Q: The target is a bacterial SET domain-containing protein: MKKKREKLFRHPDIVISTCDFGHGIFTTKSLPADTTLEECPYLRINADECAGTLDDYVFNLESSEDNGSEVYSLVLGWGSLFNHSYKHNTEYWHDTDRDLIVFHTIKKVAAGKQLFVNYGKEWWTSRDLTPE
The starting design is a 94-residue minibinder: SRIAEAIDEALYSGGYGGDLNNPEAIVFVALAITIAAGNALPVSKLSDDDKKALKSMYKKLEDKDKEDDPDDTDLSKRFRQAAKYIIEDTLDNN

Co-folded model of the target and the binder:
Amino acid sequence: MKKKREKLFRHPDIVISTCDFGHGIFTTKSLPADTTLEECPYLRINADECAGTLDDYVFNLESSEDNGSEVYSLVLGWGSLFNHSYKHNTEYWHDTDRDLIVFHTIKKVAAGKQLFVNYGKEWWTSRDLTPE
Amino acid sequence: SRIAEAIDEALYSGGYGGDLNNPEAIVFVALAITIAAGNALPVSKLSDDDKKALKSMYKKLEDKDKEDDPDDTDLSKRFRQAAKYIIEDTLDNN
Repeated sequence: MKKKREKLFRHPDIVISTCDFGHGIFTTKSLPADTTLEECPYLRINADECAGTLDDYVFNLESSEDNGSEVYSLVLGWGSLFNHSYKHNTEYWHDTDRDLIVFHTIKKVAAGKQLFVNYGKEWWTSRDLTPE
Repeated sequence: SRIAEAIDEALYSGGYGGDLNNPEAIVFVALAITIAAGNALPVSKLSDDDKKALKSMYKKLEDKDKEDDPDDTDLSKRFRQAAKYIIEDTLDNN
């Protein structure tokens, strides 16, 4: 039975705006820590299905034991516009029961500030990068 | 229309030549729609021309699924389905 499309959450005080990387997500009001920002659909893809520029837009999801390759999350909503910073104020997690990636603040973010994520340690390791 | 311009720029400015078998082109079209529609929120609705461009792109994705193209892949088919989902969500929010 085809499921009716769920209404996806998007916080009313976030906007798309321009920045040094082209586009980014900004808040228009102060947000407390642990504020849910957006629920986005994602497409599960195997790492061997990523080519060229797509590798720059995927998030780590899990290792696939069935085929021995990593599974990535390709986000097709506002979630793909969160930029990376080592001083991130936003984290994400995958709700695999709903096939949604969920973004939320991890600290108070002042009005007008950009919302940044961090790819995490596994992203660095998969690219042979080691923080020293 | 702003949406039509964003779609055209994504498909041709990226060097994809309008190729709806190419997963990168499909992703960039979906992203271009997301940006163009998001810049209009929360205060404006999509224009009739914007809706027409979205419906036209949706039909192109559907028509591509009907072609017997030996270069088509399961990956591209899944990406076209995801792009259609983004278009539907965009239209439903306006």
What is the site like?

A: The target offers hydrophobic side chains, including I16, L43, L54, L76, W78 and L81, among polar ones such as H23, E49 and T53. Every structure and binding effect here is predicted by a model, not measured.

Q: Does F79L make a stronger or weaker binder than the start?

A: Stronger, by prediction. The start has no reliable docking, whereas the new leucine in binder helix 4 rests against target L43, perhaps fitting better than a ring. This variant becomes the template, the best design so far, on which swaps are made.

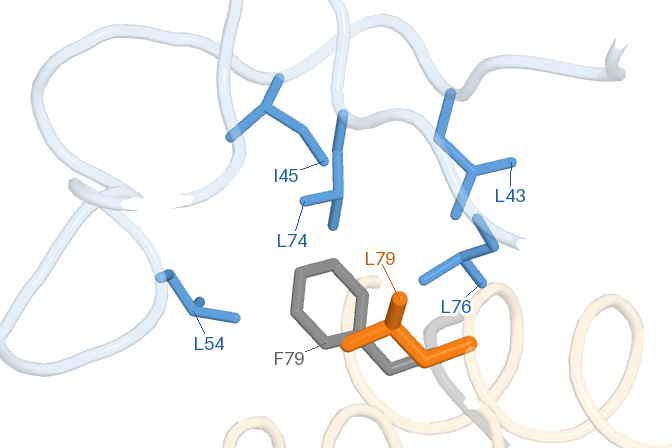
F79L near target L43 and L76, with the old side chain gray, the new one orange and target residues blue. Each close-up shows one of several predicted models, with close polar atoms joined by dashes; the text goes by what most predictions agree on, which may be fewer bonds.

Q: Does P23R tighten or loosen the modelled complex?

A: It loosens it. The proline in binder helix 2 only grazes target L54; with arginine, no dependable placement emerges to explain the loss.

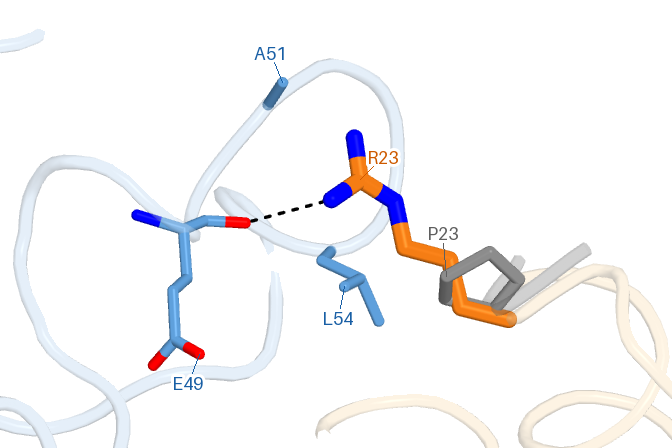
P23R beside target E49, A51 and L54.

Q: Would I regret ordering A30I+N39K?

A: No, predicted binding improves greatly, and both join the template. Binder position 30 has no lasting target contact before or after. N39 only brushes target I16 and H23, while the longer lysine lies against both and hydrogen-bonds to H23. Contacts change elsewhere too, with binder A82 meeting target L76, and neither swap can take sole credit.

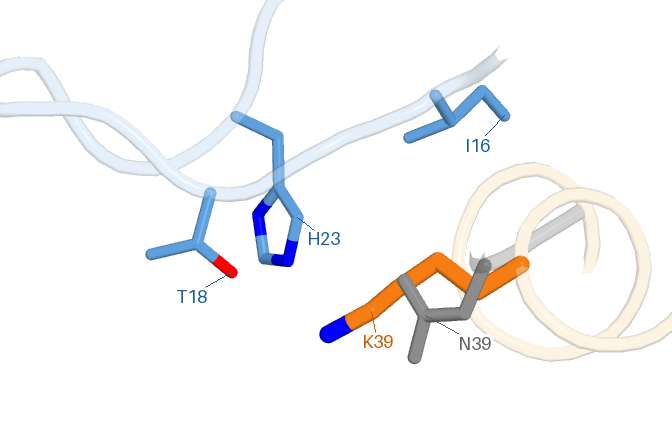
N39K with target I16, T18 and H23.

Q: Is E24P+G38S an upgrade?

A: No, a predicted downgrade. Proline gives up the glutamate's contact with target G52 and hydrogen bond to the T53 backbone. Serine engages target I16 and W78 more than glycine does, but neighbouring binder K39 loses its hold on target I16 and H23. Either swap could be responsible.

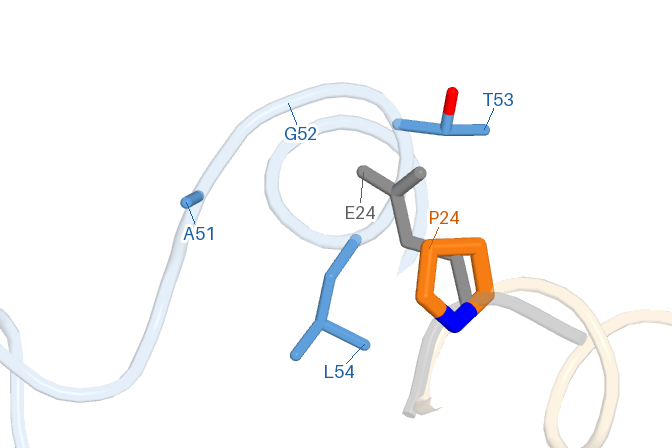
E24P near target G52 and T53.

Q: Is the T34Y variant stronger or weaker than the template?

A: Weaker, in the model. Tyrosine keeps threonine's contact with target W78 and adds G77, but binder V27 loses target L54 and binder K39 loses target I16. The bulky ring may unseat helix 2.

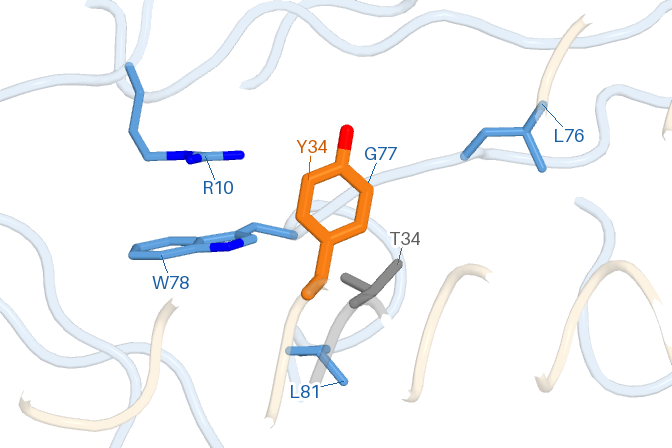
T34Y among target G77, W78 and L81.

Q: Does L75N tighten or loosen the complex?

A: It loosens the modelled complex considerably. Leucine touches target I45 and E49, while asparagine keeps only E49, suggesting that nonpolar bulk matters here.

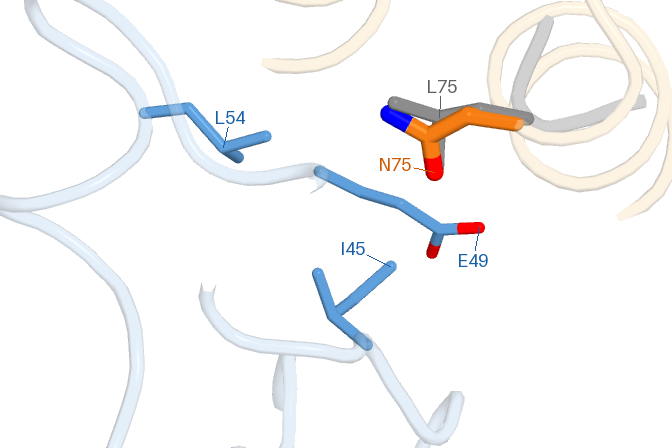
L75N with target I45, E49 and L54.

Q: Is T34I a swap I'd regret?

A: No, it improves predicted binding and enters the template. Threonine touches only target W78, whereas isoleucine also reaches G77 and L81. A compact hydrophobic side chain seems to suit this greasy patch.

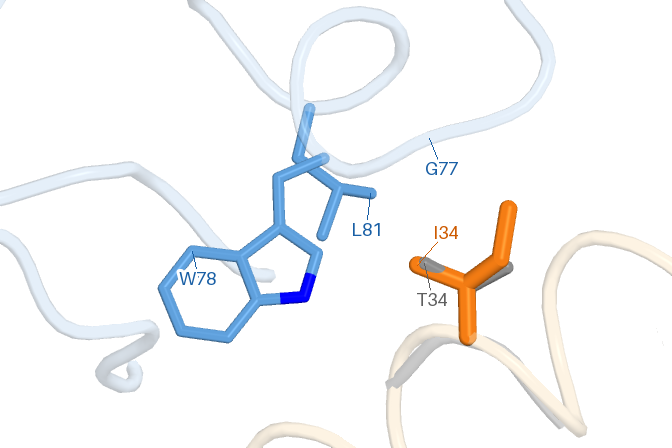
T34I beside target G77, W78 and L81.

Q: Is E24L an upgrade?

A: More of a predicted sidegrade, so E24 stays. Leucine trades contact with target G52 and T53, hydrogen bonds included, for packing against L54. Binder F28 and L75 also gain target Y57 and I45, respectively, which may balance the loss.

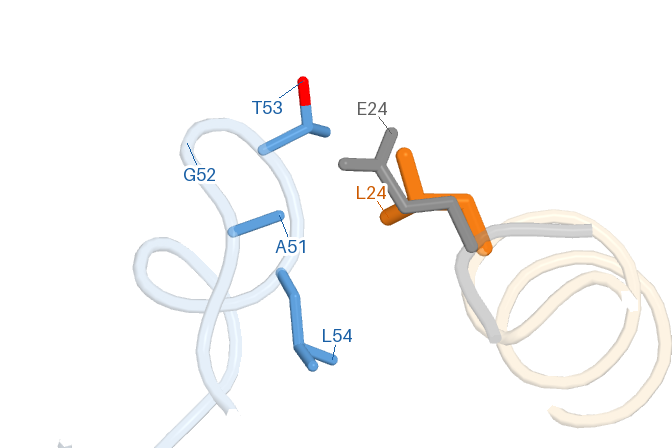
E24L near target G52, T53 and L54.

Q: Which describes I34S, stronger or weaker?

A: Far weaker, by prediction. Isoleucine's packing against target G77, W78 and L81 gives way to glancing contact with I16, G77 and W78. Serine is probably too small and polar to cover the patch.

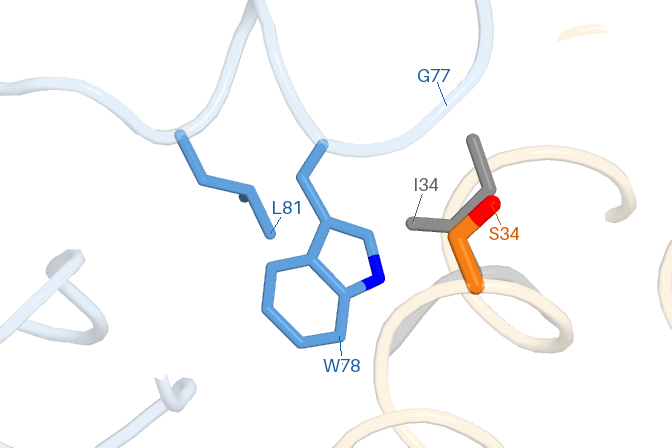
I34S with target G77, W78 and L81.

Q: In the model, does R78K tighten or loosen things?

A: It loosens them. Lysine keeps the salt bridge to target E49 and contact with L43, but lacks arginine's hydrogen bond to the target R44 backbone. Binder L79 also parts from target L43. Charge alone appears insufficient.

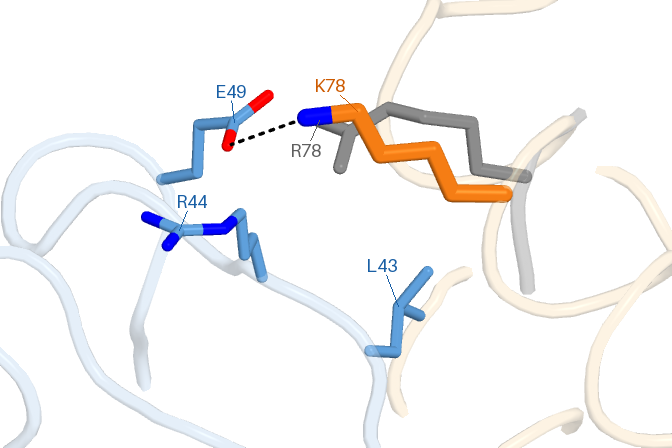
R78K beside target L43, R44 and E49.

Q: Would I regret ordering L75D?

A: Probably; predicted binding gets much worse. Leucine lies against target E49, while the aspartate variant has no reliable docking. Repulsion between the acids is plausible, though asparagine's poor showing suggests that losing leucine is costly in itself.

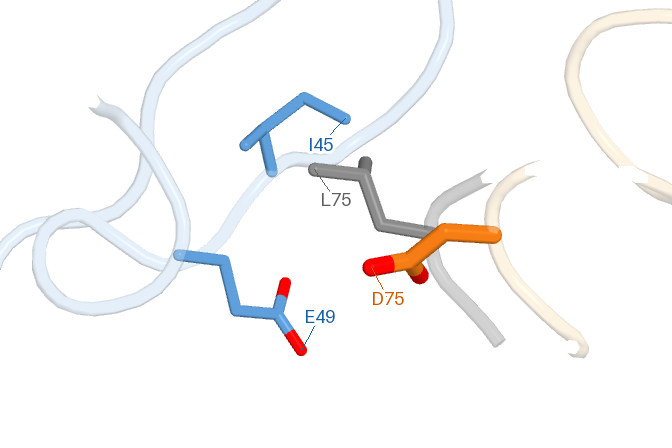
L75D near target I45 and E49.

Q: Does V27F count as an upgrade?

A: It's a computed sidegrade, and V27 stays. The ring keeps valine's contact with target L54 and adds Y57 and L74, but binder Y85 loses target L76, possibly cancelling the gain.

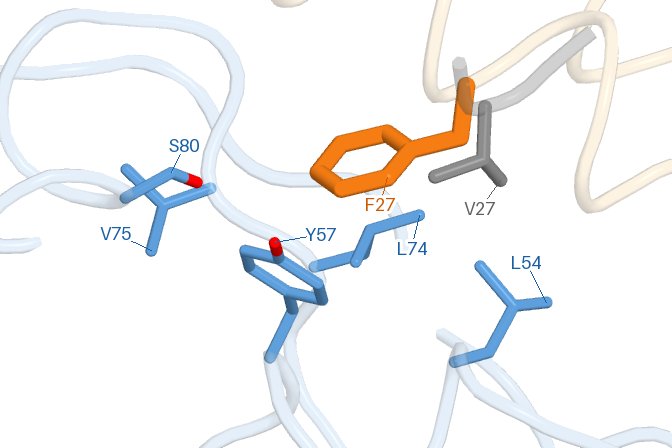
V27F among target L54, Y57 and L74.

Q: Is E24H stronger or weaker?

A: Neither; it's predicted to bind about equally, leaving the template unchanged. Histidine keeps contact with target G52 and T53 without glutamate's hydrogen bonds, so those bonds again look dispensable.

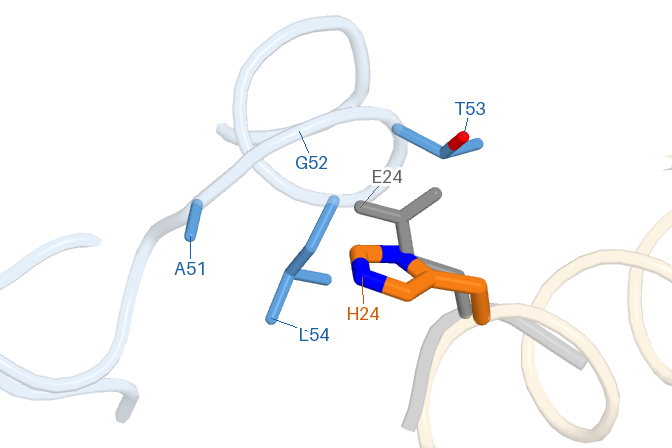
E24H with target G52 and T53.

Q: Does I35M+A82E tighten or loosen the complex?

A: It loosens it sharply in the model. Methionine keeps isoleucine's contact with target L81 but loses H23. Glutamate retains alanine's contact with target L76, adding L43 and a salt bridge to R5. The binder shifts, and its K39 loses the hydrogen bond to target H23. A charge among leucines may be costly, but the swaps aren't separated.

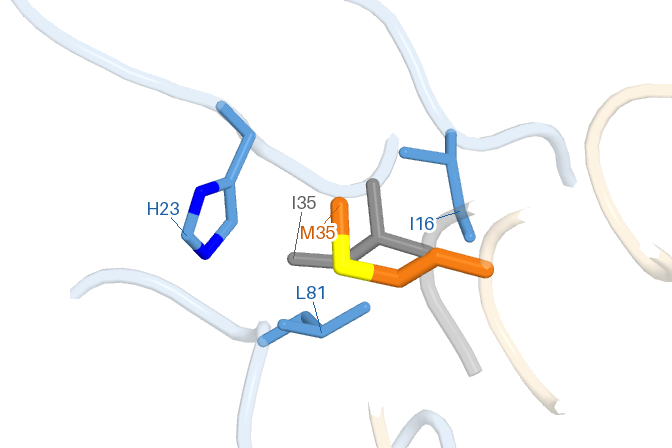
I35M beside target I16, H23 and L81.

Q: Would I regret I35Y, binding-wise?

A: Not really; predicted binding is about unchanged, and I35 stays. Tyrosine keeps target H23 and L81 and adds I16, while binder K39 loses both target I16 and its hydrogen bond to H23. It looks like an even trade.

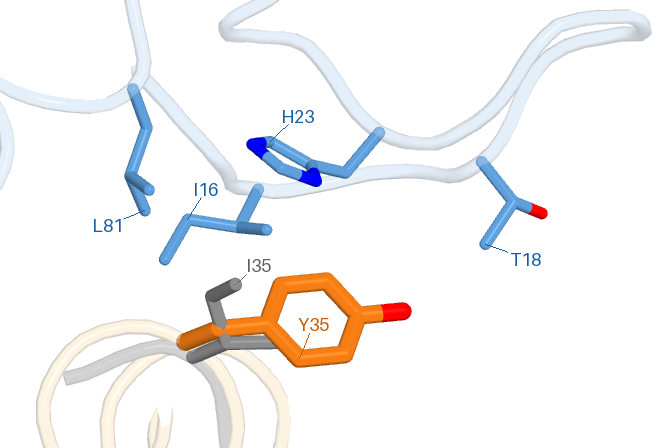
I35Y near target I16, H23 and L81.

Q: Is F28R an upgrade?

A: Yes, a predicted upgrade, and it joins the template. Phenylalanine rests on target T53; arginine only skims it, while binder V27 gains that contact. These small changes don't clearly explain the benefit.

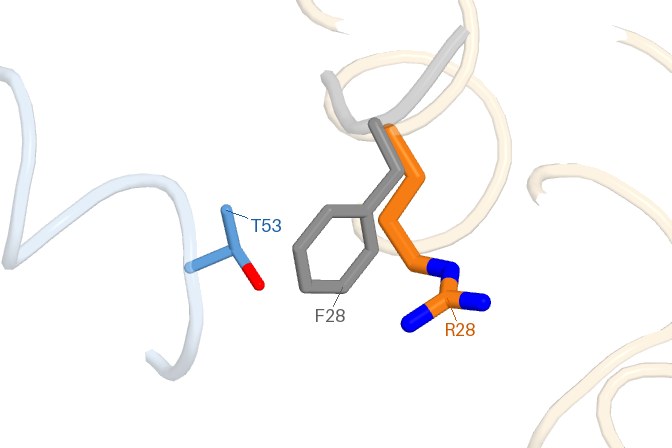
F28R beside target T53.

Q: Is V27F+L31Y stronger or weaker than the template?

A: Much weaker, by prediction. Phenylalanine keeps target T53 and L54 and adds Y57 and L74. Tyrosine exchanges leucine's contact with target Y57 for L74 and S80, hydrogen-bonding to S80 and the V75 backbone. V27F alone is neutral on an earlier template, so suspicion falls on the tyrosine or on crowding between the rings.

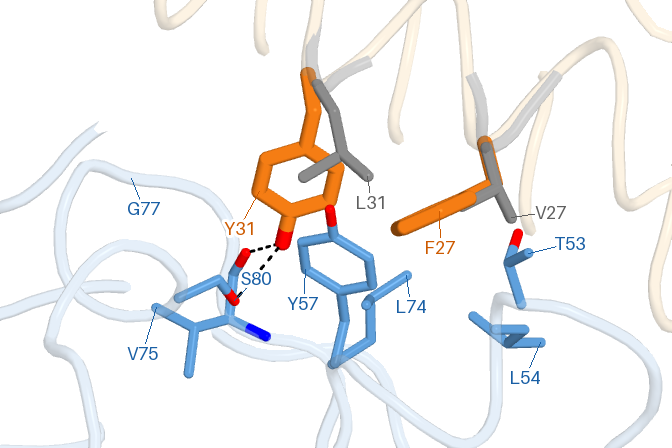
V27F+L31Y among target Y57, L74, V75 and S80.

Q: Which design is best overall?

A: The one carrying F28R+A30I+T34I+N39K+F79L, with a confidently modelled interface and far better predicted binding than the start: SRIAEAIDEALYSGGYGGDLNNPEAIVRVILAIIIAAGKALPVSKLSDDDKKALKSMYKKLEDKDKEDDPDDTDLSKRLRQAAKYIIEDTLDNN

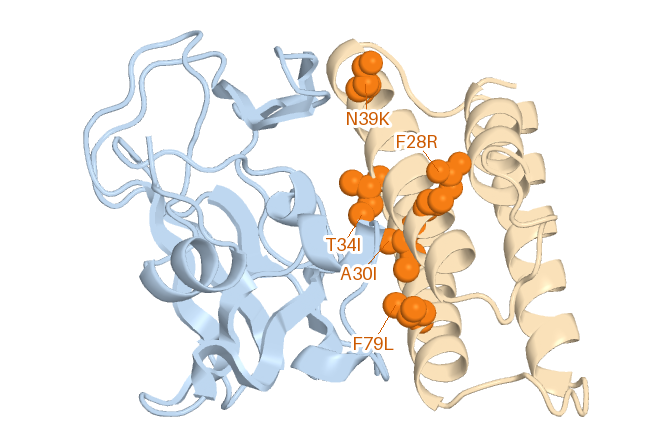
The final complex, with the target pale blue, the binder pale orange and side chains that differ from the start as orange spheres.

Q: What does this target want from a binder?

A: The predictions favor two helices of mostly moderate-sized hydrophobic contacts, supported by long basic side chains. On binder helix 2, that means I34 against target G77, W78 and L81, I35 against target H23 and L81, L31 against target Y57, and K39 bonded to target H23. Arginine is preferred to phenylalanine at 28, while 24, 27 and 35 tolerate some single swaps.

On binder helix 4, they favor leucines at 75 and 79, beside target E49 and L43 respectively, and R78 linking target E49 with the R44 backbone. Binder A82, Y85 and I86 cover target L76.

In the binder, they disfavor short polar residues at 75, serine or tyrosine at 34, lysine at 78, arginine at 23, and the pairs E24P+G38S, I35M+A82E and V27F+L31Y. Extra contacts alone don't ensure better predicted binding, especially when existing ones are lost.